# Side-chain swaps in a nanobody against a Salmonella DUF2635 protein

The target was a DUF2635 domain-containing protein from Salmonella enterica.

Target sequence: MKTLFIKPAPGCAVRDPDTLEFLQPGGEEKPFTSYWCRRLDDGDVVEFDPNATTAPAKPPKNAVVTAADVEKDA

Starting nanobody, numbered sequentially along the chain: QVQLQESGGGLVQAGGSLRLSCAASGTTLIIDLMGWYRQAPGKEREFVATIEYNGSTKYADSVKGRFTISRDNAKNTVYLQMNSLKPEDTAVYYCAVLIIRRGPQRYLDAYWGQGTQVTVSS

Backbone model:
Amino acid sequence: MKTLFIKPAPGCAVRDPDTLEFLQPGGEEKPFTSYWCRRLDDGDVVEFDPNATTAPAKPPKNAVVTAADVEKDA
Amino acid sequence: QVQLQESGGGLVQAGGSLRLSCAASGTTLIIDLMGWYRQAPGKEREFVATIEYNGSTKYADSVKGRFTISRDNAKNTVYLQMNSLKPEDTAVYYCAVLIIRRGPQRYLDAYWGQGTQVTVSS
């Protein structure tokens, strides 16, 4: 079964349709479904790399952490 | 205030059918997802079926081929057609909806109905 590693986008609160409980802020593995694809398309969730162990990368001085473009399926 | 009104529950013999309905009122917002969940005595609540605003459906394995979910977006109403009912389908069935709220941040609010009893006798 195909899955996604997704977490809430900054400032968003998102629920799992099977339980109606909130998605954990650090993210979860979820099935590749219409619901989760729509949450991605609407910008409510972002993909993340489950193998990353820290929130910020080594950013340049004064840089905002921009992890959204480097996330990938695991 | 968002209100959900379930109907259609009752007592039926095994092999029978019931049709549940749930109408949402008190909102002009789009209801992103509507669904049915059930809780039998002494058990955790479990997912039964969901239908998204675009018509996409998902079913629990235990009900596939026997239950059909549908929705009428104009009436904000969701239906569950339950065929070939079994005693293990006995539970309180809850309607629930997800509504997208747009304050300073987007979030999906969940609303639950009060539940309707379905009893399947052998």
């Amino acid at each position: 079964m195909k899955t996604l590693f997704i977490k809430p986008a900054p400032g968003c609160a998102v629920r799992d349709p099977d339980t109606l409980e909130f998605l954990q802020p650090g993210g979860e593995e979820k099935p590749f479904t219409s619901y989760w694809c729509r949450r991605l398309d609407d910008g409510d969730v972002v993909e993340f790399d489950p193998n990353a162990t820290t929130a910020p990368a080594k950013p340049p001085k004064n840089a905002v952490v921009t992890a959204a473009d480097v996330e990938k399926d695991a | 205030q968002v209100q959900l009104q379930e109907s259609g529950g009752g007592l039926v013999q095994a092999g029978g059918s019931l049709r549940l309905s749930c109408a949402a009122s008190g909102t002009t917002l789009i209801i992103d997802l509507m669904g049915w969940y059930r809780q039998a005595p002494g058990k955790e609540r479990e997912f039964v079926a969901t239908i998204e605003y675009n018509g996409s459906t998902k079913y629990a394995d235990s009900v596939k081929g026997r239950f059909t979910i549908s929705r009428d977006n104009a009436k904000n109403t969701v239906y569950l057609q339950m065929n070939s009912l079994k005693p293990e389908d006995t539970a309180v069935y809850y309607c629930a909806v997800l509504i997208i709220r747009r304050g300073p941040q987007r979030y999906l609010d969940a609303y639950w109905g009060q539940g309707t009893q379905v009893t399947v006798s052998s």

Every structure and binding outcome described here was computed rather than measured.

## Candidate 1: Asp32→Gly

Scoring Asp32→Gly suggested much poorer binding than in the starting design. In CDR1, Asp32 had formed salt bridges with the target's helical Arg38 and Arg39, and with glycine no reliable complex emerged. Lost charge pairing or a looser loop could have been responsible. The starting design remained the parent.

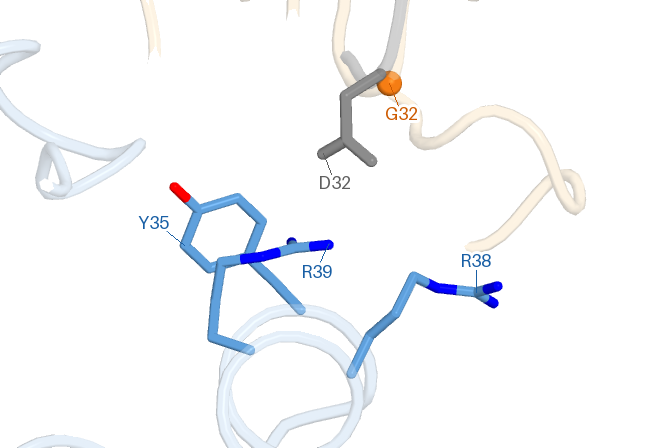
Asp32→Gly near target Tyr35, Arg38 and Arg39, with the old side chain gray, the new one orange and target residues blue. Throughout, dashed lines are the polar contacts of just the one model drawn; the text counts only contacts that most of the models share.

## Candidate 2: Leu108→Ala

Introducing Leu108→Ala into CDR3 increased the predicted affinity. Leucine had rested against target Tyr35 and Arg39. Alanine lay against target Arg15 instead and kept the backbone hydrogen bonds to Ala13 and Arg15.

Elsewhere, binder Leu33 reached target Pro17, and binder Ile100 met target Arg39. The swap also parted binder Leu98 from target Arg15, brought binder Arg102 near the like-charged Arg39 and broke Asp32's salt bridges, which were evidently dispensable here. The smaller side chain may have let the loops settle more comfortably. This candidate became the parent.

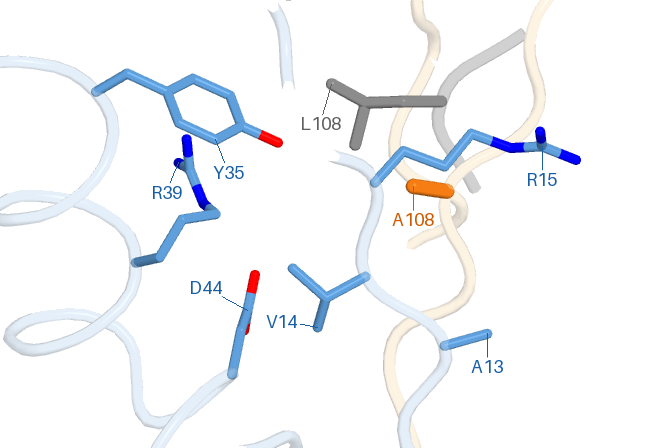
Leu108→Ala among target Ala13, Arg15, Tyr35 and Arg39.

## Candidate 3: Leu98→Tyr and Ile100→Phe

With Leu98→Tyr and Ile100→Phe, the modelled interaction was strongly disfavoured. These CDR3 residues had packed against target Leu20 and Arg39, respectively, and the variant had no dependable docked structure. The aromatic rings may have crowded the interface, though neither swap was tested alone. Both were dropped.

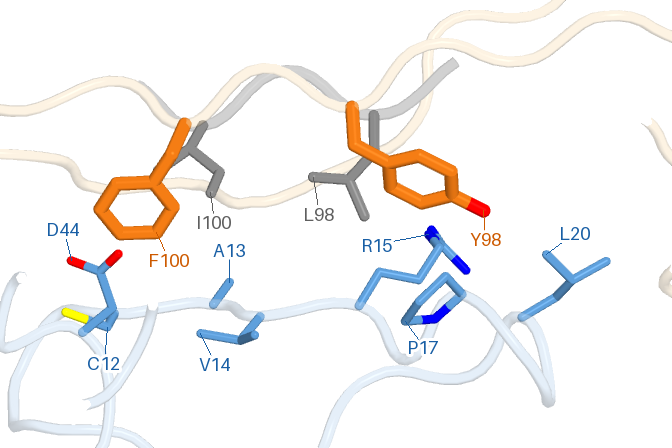
Leu98→Tyr and Ile100→Phe with target Arg15, Pro17, Leu20 and Asp44.

## Candidate 4: Arg106→Lys

Arg106→Lys was predicted to be binding-neutral. Lysine preserved this CDR3 position's backbone hydrogen bond to target Ala13, along with the packing and salt bridge at target Asp44. It added a hydrogen bond to the backbone of target Asp42, to no evident benefit. One flexible cation seemed to serve as well as another, and the parent was kept.

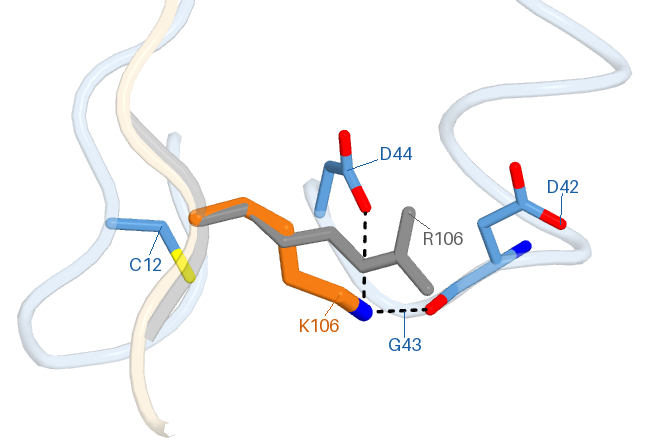
Arg106→Lys beside target Cys12, Asp42 and Asp44.

## Candidate 5: Asn54→Leu

The computed expectation was that Asn54→Leu left binding essentially unchanged. Both side chains only grazed target Arg38 from CDR2, while framework Tyr37 lost its packing against target Asp18. A hydrophobic group apparently had little to offer this arginine. The swap was not carried forward.

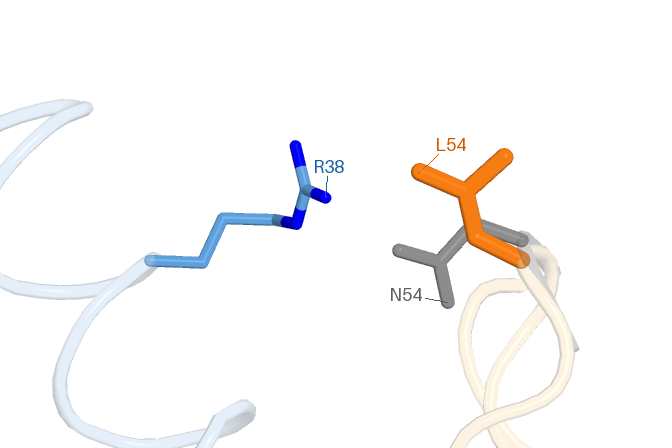
Asn54→Leu next to target Arg38.

## Candidate 6: Lys58→Arg and Ile100→Thr

The variant with Lys58→Arg and Ile100→Thr lost a great deal of predicted affinity. In CDR2, arginine retained lysine's salt bridge to target Asp18. Threonine gave up isoleucine's packing on target Arg39 and merely brushed Asp44, although binder Leu98 picked up target Arg15 and Tyr35. The lost hydrophobic contact was a plausible cause, but the swaps could not be separated. Neither was kept.

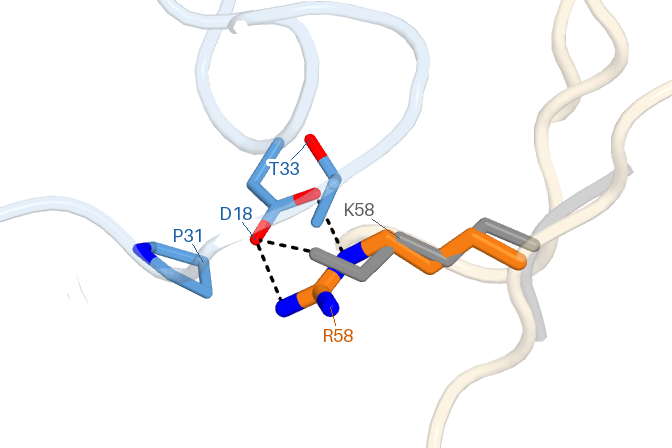
Lys58→Arg near target Asp18, Pro31 and Thr33.

## Candidate 7: Arg106→Tyr

Scoring Arg106→Tyr pointed to far poorer binding. Tyrosine held the backbone bond to target Ala13 and spread over Cys12, Ala13, Val14 and Asp44, but the salt bridge to Asp44 disappeared. Binder Leu98 gained packing, binder Arg102 paired with target Asp42, and binder Glu52 stopped packing on target Ser34. Despite its broader contact, a rigid ring perhaps suited this acidic spot less than a slender polar side chain. The parent stood.

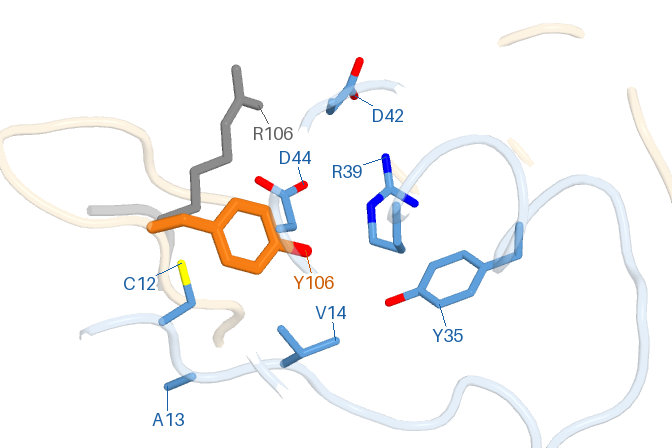
Arg106→Tyr among target Cys12, Ala13, Val14 and Asp44.

## Candidate 8: Glu52→Trp and Lys58→Tyr

Introducing Glu52→Trp and Lys58→Tyr sharply decreased the predicted affinity. In CDR2, Glu52 had hydrogen-bonded to target Ser34 and the Tyr35 backbone and formed a salt bridge with Arg38, while Lys58 had paired with target Asp18. The variant could not be placed convincingly on the target, probably because bulky neutral rings could not stand in for these charges. Both swaps were discarded.

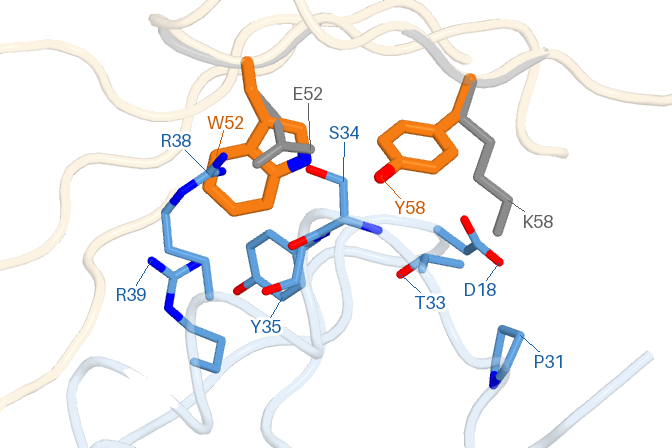
Glu52→Trp and Lys58→Tyr laid onto the parent's pose, near target Asp18, Ser34, Tyr35 and Arg38.

## Candidate 9: Lys58→Tyr and Tyr107→Asp

With Lys58→Tyr and Tyr107→Asp, the modelled interaction was disfavoured. Position 58 traded its salt bridge with target Asp18 for packing on Thr33. In CDR3, Tyr107 had covered target Ala13 and Phe22, whereas aspartate scarcely reached Ala13. Binder Leu98 again gained target Arg15 and Tyr35. Either the lost ion pair or a charge beside nonpolar residues could have explained the decline, and the parent stayed.

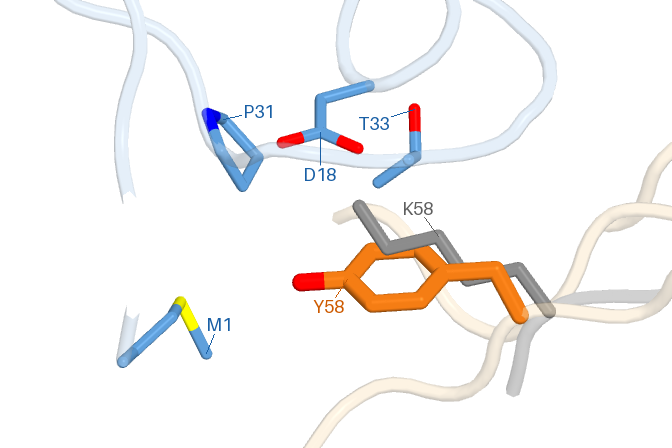
Lys58→Tyr with target Asp18, Pro31 and Thr33.

## Candidate 10: Asn54→Tyr and Tyr107→Val

Together, Asn54→Tyr and Tyr107→Val were computed to be about neutral for binding. Tyr54, like asparagine, only skimmed target Arg38. Val107 kept target Ala13 but let go of Phe22. Binder Gln105 gained target Cys12, and binder Arg102 was no longer close to target Arg39. Position 107 seemed able to manage with a smaller nonpolar group, unless other changes compensated. The parent was retained.

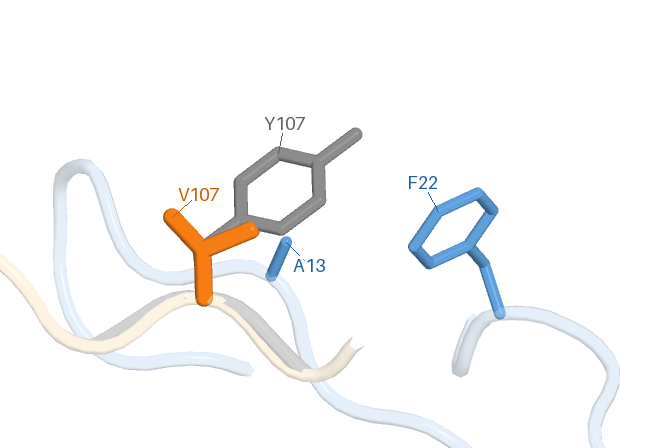
Tyr107→Val beside target Ala13 and Phe22.

## Candidate 11: Asn54→Glu and Arg106→Asn

The prediction was that Asn54→Glu with Arg106→Asn strengthened binding. Glu54 turned a marginal contact with target Arg38 into packing and a salt bridge. Asn106 replaced the salt bridge to target Asp44 with a hydrogen bond, keeping its packing there and the backbone bond to Ala13. Binder Gln105 also reached target Cys12.

The new charge pair was an appealing explanation, but neither swap was isolated. Position 106 evidently did not require a positive charge in this setting. Both swaps passed into the new parent.

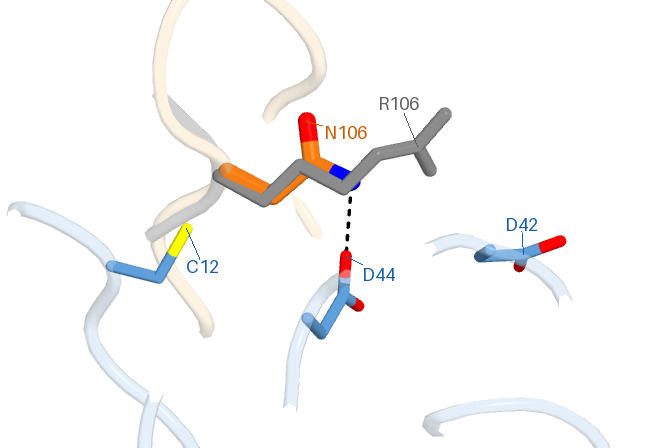
Arg106→Asn near target Cys12, Asp42 and Asp44.

## Candidate 12: Thr50→Ser

The Thr50→Ser variant roughly kept its predicted affinity. In CDR2, threonine had only a glancing contact with target Pro17, and serine had no consistent partner. The missing methyl group had presumably contributed little. The parent kept threonine.

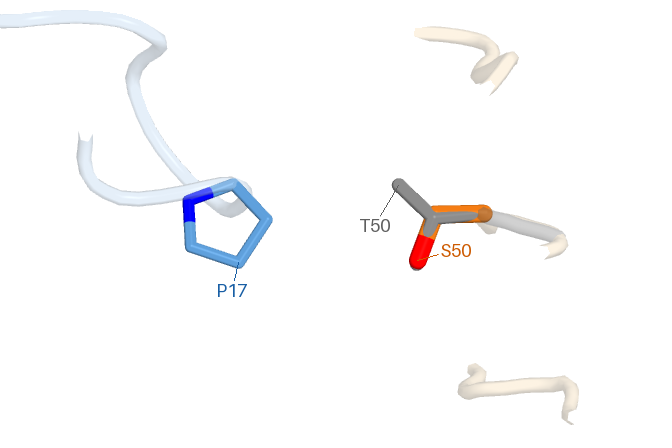
Thr50→Ser near target Pro17.

## Candidate 13: Ala108→Gln

Scoring Ala108→Gln suggested poorer binding. Glutamine retained alanine's backbone bonds, extended its packing to target Ala13 and Val14, and added hydrogen bonds to Tyr35 and the Arg15 backbone. Binder Arg102 paired with target Asp42, but binder Ile100 came off target Arg39. The longer side chain may have displaced its neighbours at a cost the new bonds did not repay. Alanine stayed.

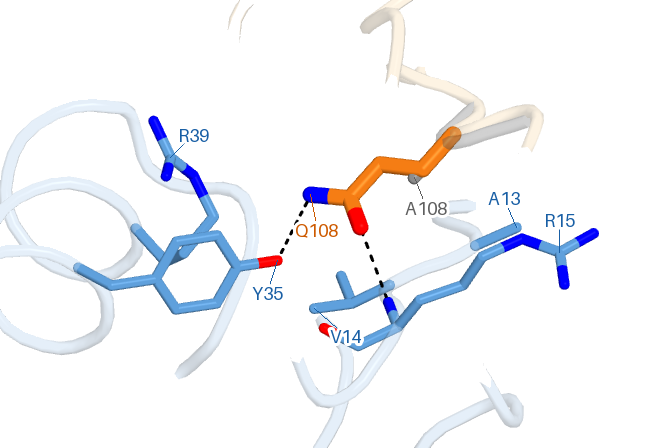
Ala108→Gln among target Ala13, Val14, Arg15 and Tyr35.

## Candidate 14: Ala96→Glu

Introducing Ala96→Glu greatly decreased the computed affinity. Alanine, at the base of CDR3, had lightly touched target Leu20, and glutamate yielded no trustworthy arrangement of the complex. A larger, charged group probably fitted badly where binder Tyr37, Leu98, Ala110 and Trp112 gathered around that leucine. The swap was dropped.

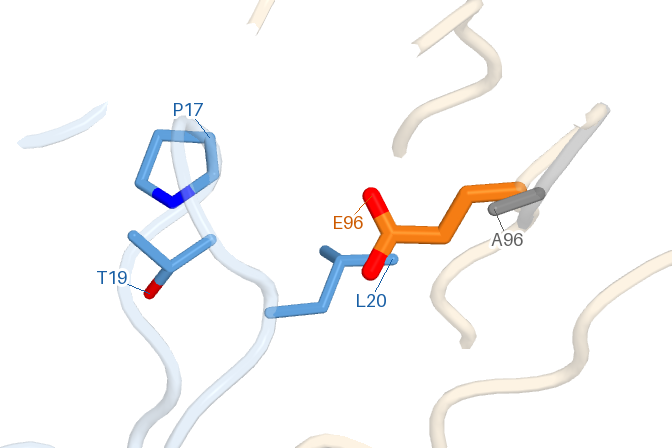
Ala96→Glu laid onto the parent's pose, near target Pro17, Thr19 and Leu20.

## Candidate 15: Ala108→Val

With Ala108→Val, the predicted interaction was heavily disfavoured. Valine kept the backbone bonds and added packing on target Val14. Binder Asp32 regained its salt bridges, and binder Leu98 reached target Pro17. However, binder Gln105, Asn106 and Ala110 lost their packing on target Cys12, Asp44 and Leu20, respectively. Branching so near the backbone may have pushed CDR3 out of position. The parent was unchanged.

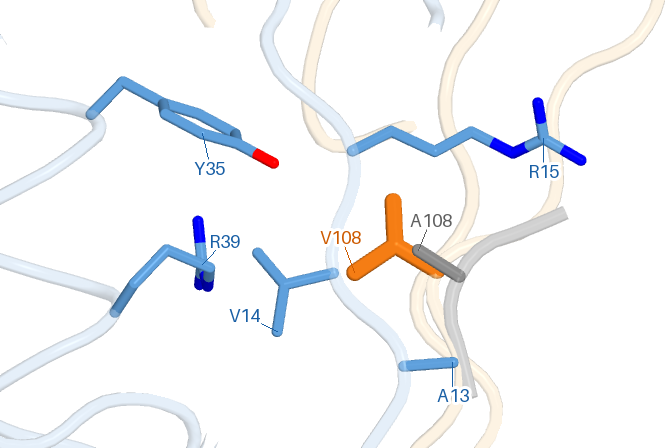
Ala108→Val among target Ala13, Val14, Arg15 and Tyr35.

## Candidate 16: Glu52→Lys and Glu54→Asp

The pair Glu52→Lys and Glu54→Asp was a large predicted loss for binding. Both glutamates had formed salt bridges with target Arg38, and Glu52 had also bonded to target Ser34 and Tyr35. No credible bound structure was found. Lysine may have been repelled by Arg38, and aspartate may have fallen short of it, but their effects were not separated. Neither was kept.

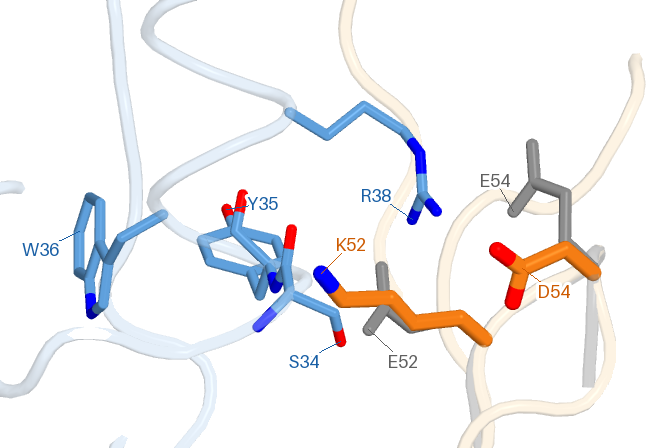
Glu52→Lys and Glu54→Asp laid onto the parent's pose, near target Ser34, Tyr35 and Arg38.

## The resulting design

Candidate 11 was the best overall, carrying Asn54→Glu, Arg106→Asn and Leu108→Ala. It was predicted to bind far better than the starting nanobody, with a confidently modelled interface.

Final sequence: QVQLQESGGGLVQAGGSLRLSCAASGTTLIIDLMGWYRQAPGKEREFVATIEYEGSTKYADSVKGRFTISRDNAKNTVYLQMNSLKPEDTAVYYCAVLIIRRGPQNYADAYWGQGTQVTVSS

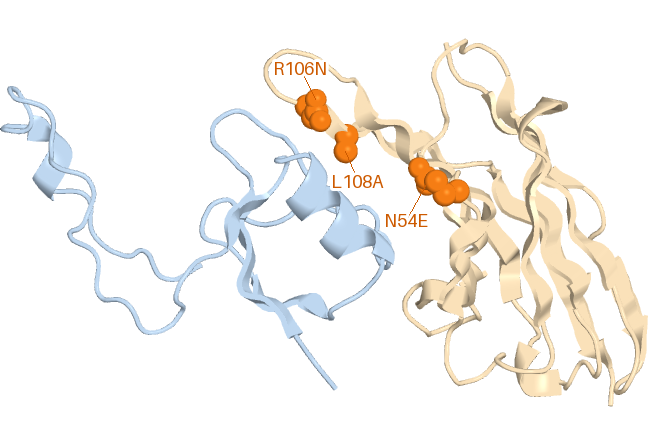
The whole final complex, with the target pale blue, the binder pale orange and side chains that differ from the start as orange spheres.

## What this target wants from a binder

Along the target's Ala13–Arg15 loop, the predictions favoured CDR3 backbone hydrogen bonds from binder positions 106 and 108. Alanine at 108 did better than leucine, glutamine or valine. Position 106 accepted arginine, lysine or, in a paired swap, asparagine facing target Asp44, but not tyrosine. Tyrosine or valine at 107 covered target Ala13.

Around target Leu20, the preferred models kept binder Tyr37, Leu98, Ala110 and Trp112 as a largely nonpolar cluster, with a small Ala96 alongside. Binder Leu33 lay on target Pro17 and Tyr35, and binder Ile100 on target Arg39.

The predictions also favoured matched charges, with binder Glu52 and Glu54 facing target Arg38 and binder Lys58 facing target Asp18, although the evidence for these came from paired swaps. Binder position 50 tolerated serine, and position 54 tolerated neutral residues.

The modelled results argued against glycine at binder position 32, glutamate at 96, bulk at 108 and the combinations that removed Glu52, Lys58 or Ile100. Extra contacts at a swapped residue did not ensure better predicted binding, which seemed to depend more on the fit of the whole loop.